# Shaping a minibinder against RadC

The target is the DNA repair protein RadC from Burkholderiales, possibly just one domain of it. Its binding site spans helices and adjoining loops, with a mix of nonpolar and charged side chains.

Target sequence: MSTLPIYTRPKIVQQALRFMEKSIRDTPLLTSPQAVRDYLRLRLADRPHEVFGVLFLTAQNQVIEFVEMFRGTLTQTSVYPREGVIEALSRNASAVILTHNHPSGKPELSVADEVLTHAIKAALTIVDVDVLDHFIVTRRDVYSFAENRKL

Starting binder, 92 residues: SEEMEKLEQLLAAVLKAMMKIKKQKVGEEIKKEISEMESEITVDPEKESEEAKAIRREIIDNDSLSLKEKFQKLYKIAVKLVLEILDLEAQQ

Nothing here is measured in a lab: both the structures and the effect of each mutation are computed. Each mutant is made from, and compared with, the parent, meaning the best binder so far.

## The RadC helix at Ile12 and the loop at Leu29

Binder Leu11, in helix 1, rests against target Ile12 and Ala16. What does L11F do?

Result: It is predicted to diminish binding, so Leu11 stays. Phe11 reaches the same two residues, but a hydrogen bond and a salt bridge disappear from binder helix 4. The larger ring may nudge the binder out of position.

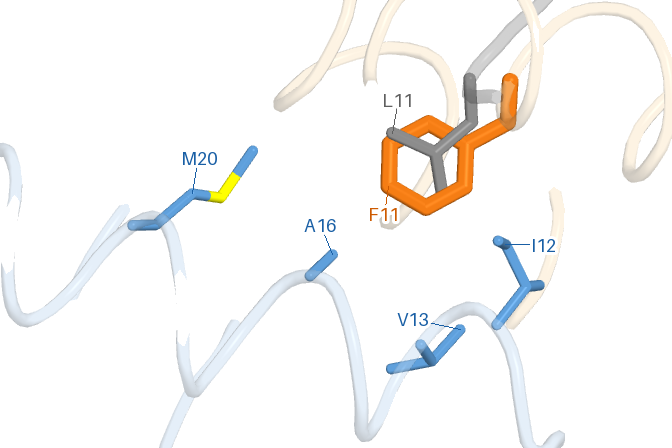
L11F beside target Ile12, Val13, Ala16 and Met20, with the old side chain gray, the new one orange and target residues blue. Only one of the repeated predictions is pictured each time, with dashes for its possible hydrogen bonds; the text follows the consensus of the predictions, so the two can differ.

Further along helix 1, binder Lys25 has no lasting contact with RadC. How does K25V fare?

Result: This mutant is predicted to boost binding greatly and becomes the parent. Val25 meets target Leu29, while binder Lys68 gains contact with that leucine and a hydrogen bond to target Thr31. A compact nonpolar side chain probably helps seat the loop.

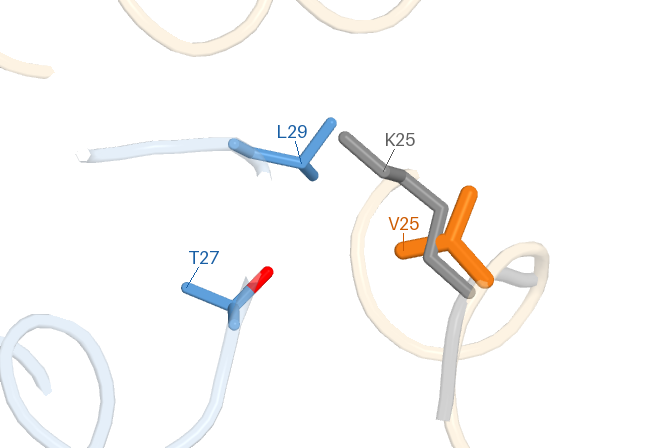
K25V near target Thr27 and Leu29, with the old binder overlaid on the new pose.

Binder Phe71, in helix 4, lies against target Phe19, Leu29 and Leu30. What follows from F71L?

Result: The mutation is predicted to diminish binding sharply and is dropped. Leu71 only grazes target Leu29, which also loses binder Val25 and Lys68. Leucine seems too small to bridge RadC's helix and loop.

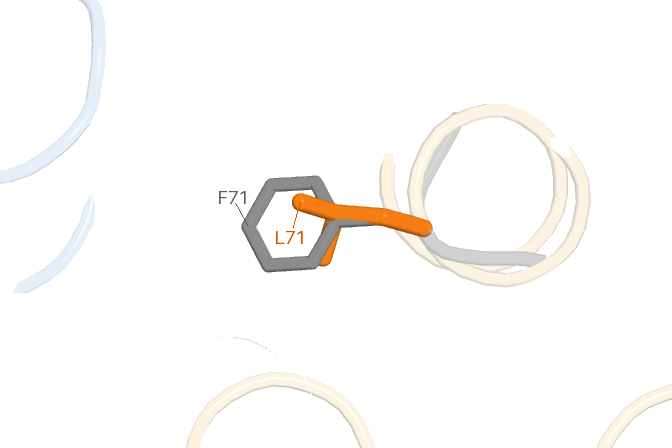
F71L, with the old binder overlaid on the new pose and no target residue near enough to draw.

Binder Val25 touches target Leu29. What happens with V25F?

Result: Phenylalanine is predicted to diminish binding, and valine stays. Phe25 merely brushes target Asp26, and binder helix 4 loses hydrogen bonds to the loop. The ring is probably too bulky for valine's place.

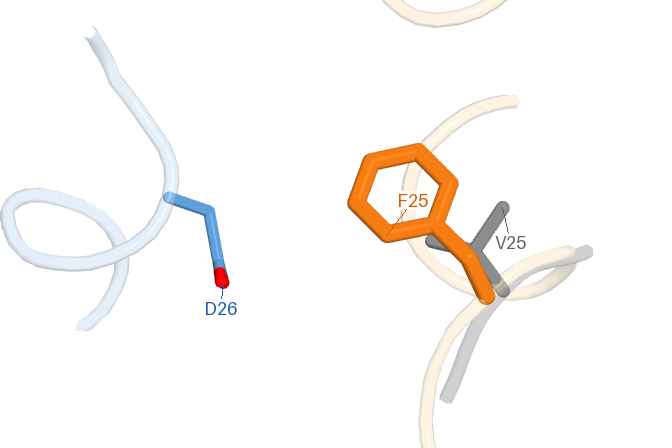
V25F near target Asp26, with the old binder overlaid on the new pose.

Binder Lys22, in helix 1, touches target Phe19, hydrogen-bonds to Ser23 and forms a salt bridge with Asp26. What is the effect of K22H?

Result: It is predicted to boost binding and is carried forward. His22 trades those polar bonds for packing against target Phe19, Ser23 and Thr27, while binder Val25 adds target Pro28. The compact ring may fit more snugly where RadC's helix runs into the loop.

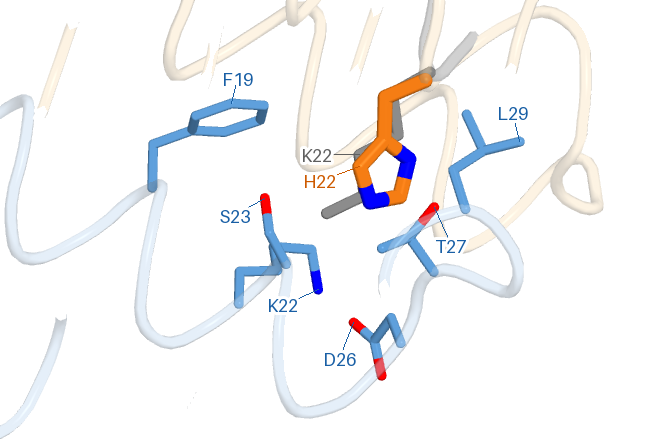
K22H among target Phe19, Lys22, Ser23, Asp26, Thr27 and Leu29.

Binder Val25 now sits against target Pro28 and Leu29. How does V25D compare?

Result: Aspartate is predicted to diminish binding, leaving the parent in place. Asp25 hydrogen-bonds to target Thr27 and touches Leu30, but binder Lys68 and Phe71 both lose target Leu29. A charged group likely suits this nonpolar patch poorly.

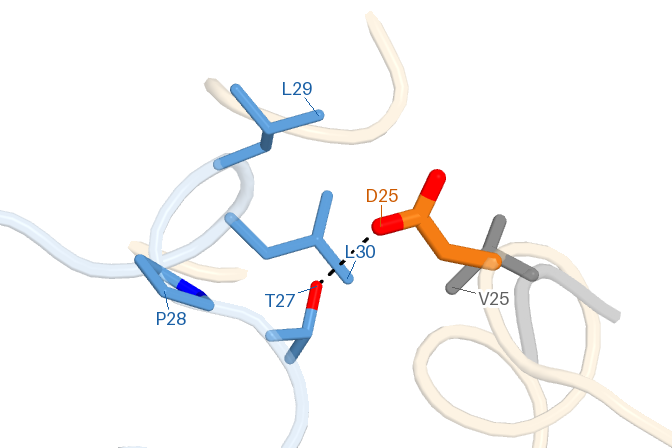
V25D beside target Thr27, Pro28, Leu29 and Leu30.

With binder Val25 still on target Pro28 and Leu29, what does the reversion V25K do?

Result: Restoring lysine is predicted to diminish binding, so Val25 remains. Lys25 reaches target Leu30 instead, and helix 4 loses hydrogen bonds to the loop. Since both charges fare worse, the position appears to prefer a small nonpolar group.

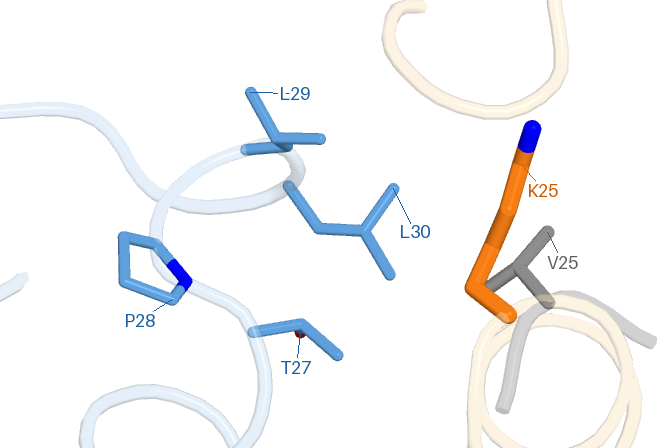
V25K beside target Thr27, Pro28, Leu29 and Leu30.

## Around RadC Gln15 and Arg41

Ile41, in a binder loop, contacts target Ile12 and Gln15. What comes of I41N?

Result: Predicted binding is about the same, and the parent is kept. Asn41 only skims target Gln15, suggesting that the isoleucine's contacts contribute little.

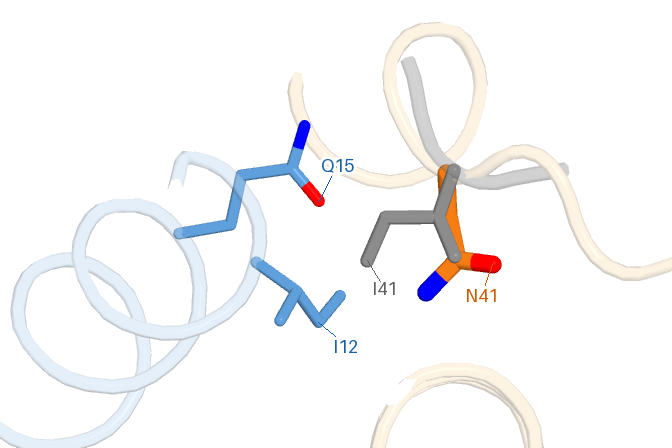
I41N near target Ile12 and Gln15.

Binder Leu83, in helix 4, leans on target Leu42. How does L83D fare?

Result: The mutant is predicted to boost binding and takes over as parent. Asp83 forms salt bridges with target Arg41 and Arg139, plus a backbone hydrogen bond with the latter. An acid probably complements these positive neighbors better than leucine does.

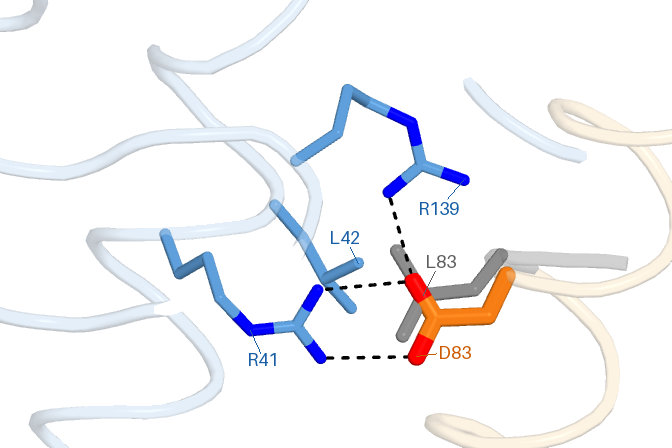
L83D with target Arg41, Leu42 and Arg139.

In helix 1, binder Leu15 covers target Ile12 and Ala16. What does L15M do?

Result: It leaves predicted binding essentially unchanged and is not adopted. Met15 keeps both contacts and adds target Gln15, while binder Ala12 loses target Ile12. One nonpolar chain apparently stands in for the other.

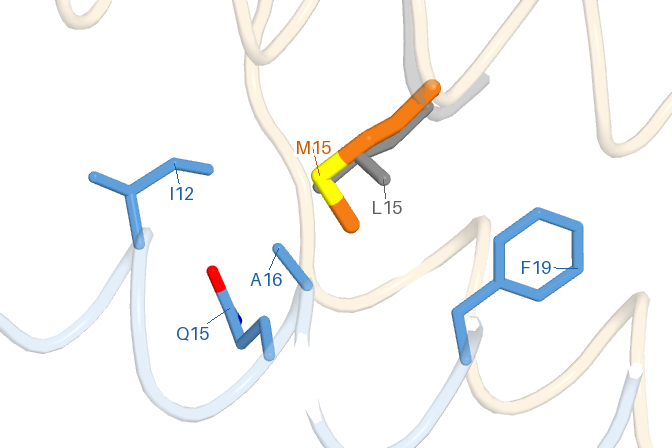
L15M with target Ile12, Gln15, Ala16 and Phe19.

## Binder helix 4 and the RadC loop

Binder Lys68 touches target Leu29 and Thr31 and hydrogen-bonds to the threonine. What happens with K68M?

Result: Predicted binding holds level, and Lys68 stays. Met68 retains only the contact with target Leu29, so the hydrogen bond seems dispensable.

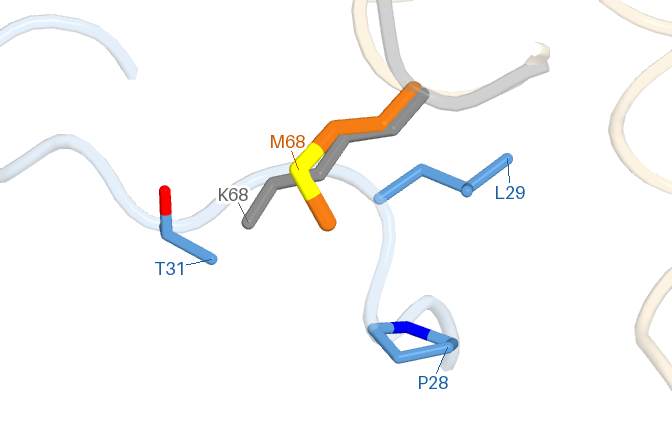
K68M near target Pro28, Leu29 and Thr31.

Binder Phe71 now spans target Phe19, Ser23, Thr27, Leu29 and Leu30. How does F71W compare?

Result: Little changes in predicted binding, and the parent stands. Trp71 still reaches target Phe19, Ser23 and Leu30. Either aromatic ring seems able to link helix and loop, which leucine does not do.

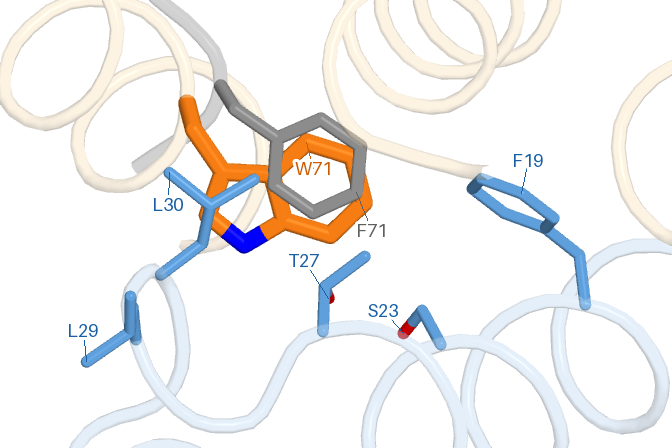
F71W among target Phe19, Ser23, Thr27, Leu29 and Leu30.

## The RadC helices at Ala16 and Leu42

Binder Leu15 lies on target Ile12 and Ala16. What is the effect of L15K?

Result: The mutation is predicted to be roughly neutral and is not kept. Lys15 holds target Ala16 but loses Ile12. Its hydrocarbon stem may partly replace leucine.

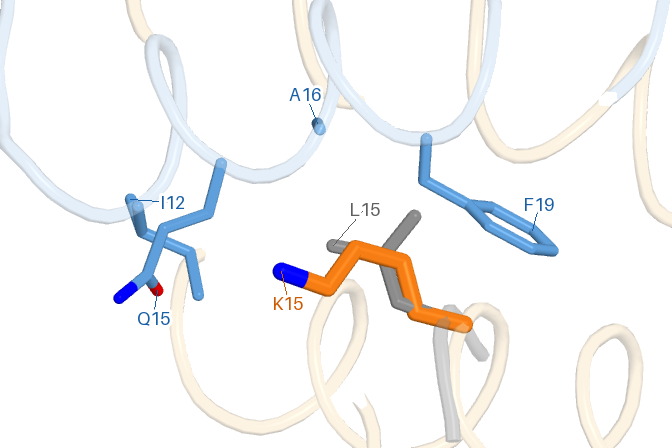
L15K with target Ile12, Gln15, Ala16 and Phe19.

Binder Asp83 pairs with target Arg41 and Arg139. What follows from D83E?

Result: Binding is predicted to stay much the same, so Asp83 remains. Glu83 keeps only the salt bridge to target Arg41, suggesting that negative charge matters more than exact length.

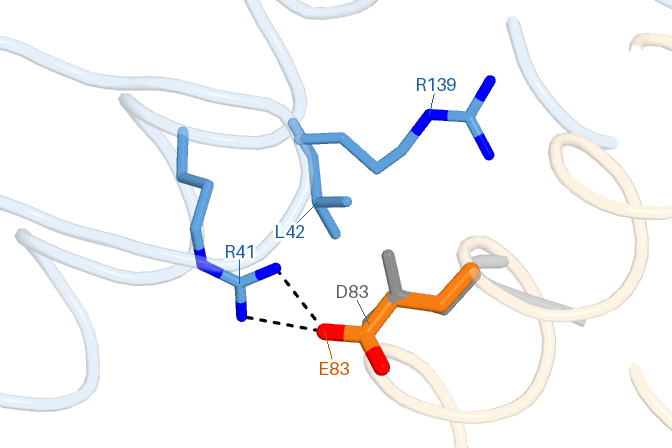
D83E with target Arg41, Leu42 and Arg139.

Binder Val79, in helix 4, touches target Asp38 and Leu42. What does V79W do?

Result: Tryptophan is predicted to diminish binding greatly and is discarded. Trp79 keeps both contacts and adds target Leu17 and Met20, while binder Val25 loses target Pro28. The contacts alone do not explain so large a drop; the bulky ring may strain the fit between the helices.

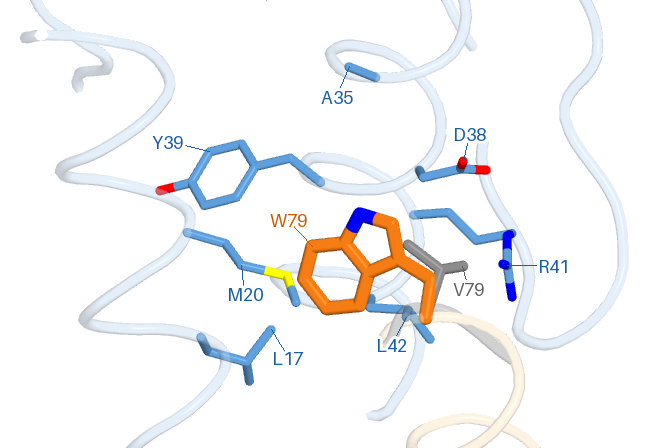
V79W among target residues including Leu17, Met20, Asp38 and Leu42.

## Around RadC Lys22 and Thr31

Binder Glu33, in helix 2, forms a salt bridge with target Lys22 and lies near the like-charged target Asp26. How does E33G fare?

Result: Predicted binding hardly moves, and Glu33 is retained. Gly33 scarcely reaches target Lys22, which binder Ile34 now touches. Losing an attraction and a repulsion together may even out.

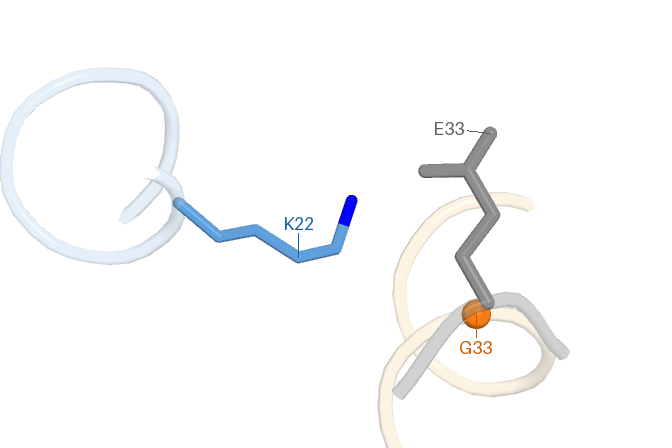
E33G near target Lys22.

Binder Lys68 contacts target Leu29 and hydrogen-bonds to target Thr31. What comes of reversing its charge with K68E?

Result: No clear change in binding is predicted, so the parent stays. Glu68 also touches target Leu29 and hydrogen-bonds to Thr31. Lysine, methionine and glutamate all reach that leucine, and charge seems unimportant here.

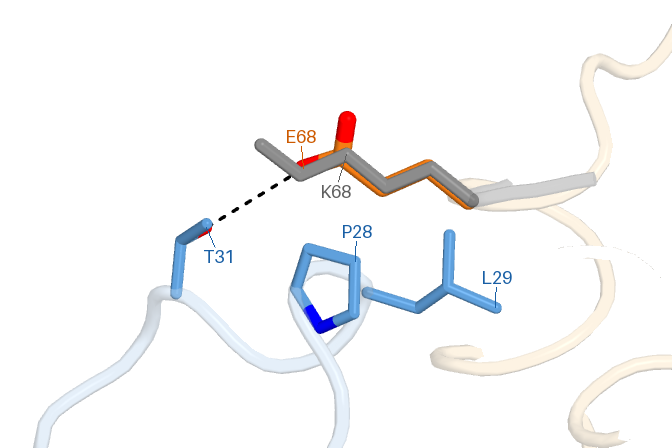
K68E near target Pro28, Leu29 and Thr31.

Binder Ile34, in helix 2, makes only glancing contact with target Phe19. What happens with I34L?

Result: The mutant is predicted to bind about as well as the parent and is not carried forward. Leu34 settles against target Phe19 and Lys22, but this extra packing apparently adds little.

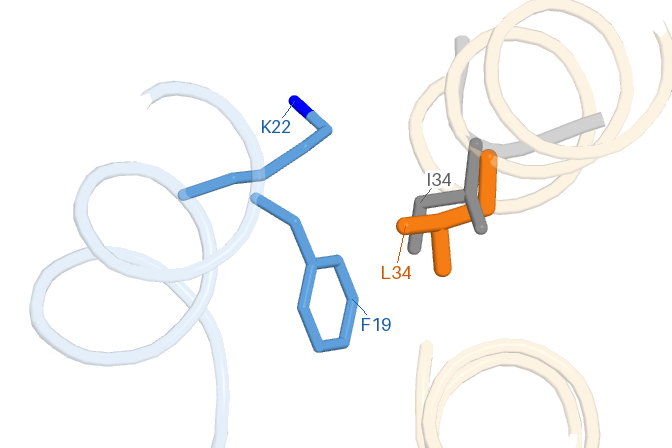
I34L near target Phe19 and Lys22.

## The whole interface

The best design carries K22H, K25V and L83D, which together are predicted to boost binding greatly over the start. Its interface is modelled with confidence.

Final binder: SEEMEKLEQLLAAVLKAMMKIHKQVVGEEIKKEISEMESEITVDPEKESEEAKAIRREIIDNDSLSLKEKFQKLYKIAVKLVDEILDLEAQQ

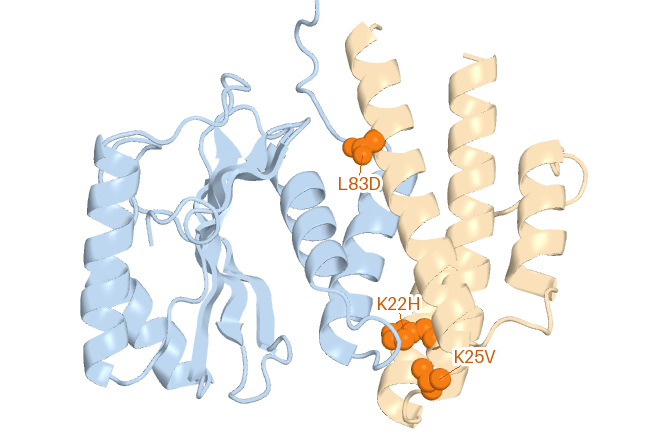
The final complex, with RadC pale blue, the binder pale orange and side chains that differ from the start as orange spheres.

The predictions favor a binder that lays nonpolar side chains along RadC's Ile12, Ala16 and Phe19 while also holding the loop around Leu29. Facing that loop and the helix leading into it, they favor histidine over lysine at binder position 22, a small nonpolar valine at 25 and a large aromatic ring at 71. Further along helix 4, they favor compact valine at 79 and an acid of either length at 83, facing target Arg41.

Binder positions 15, 33, 34, 41 and 68 tolerate the substitutions tried. The predictions argue against bulky rings at 11, 25 and 79, either charge at 25, and shrinking the ring at 71 to leucine.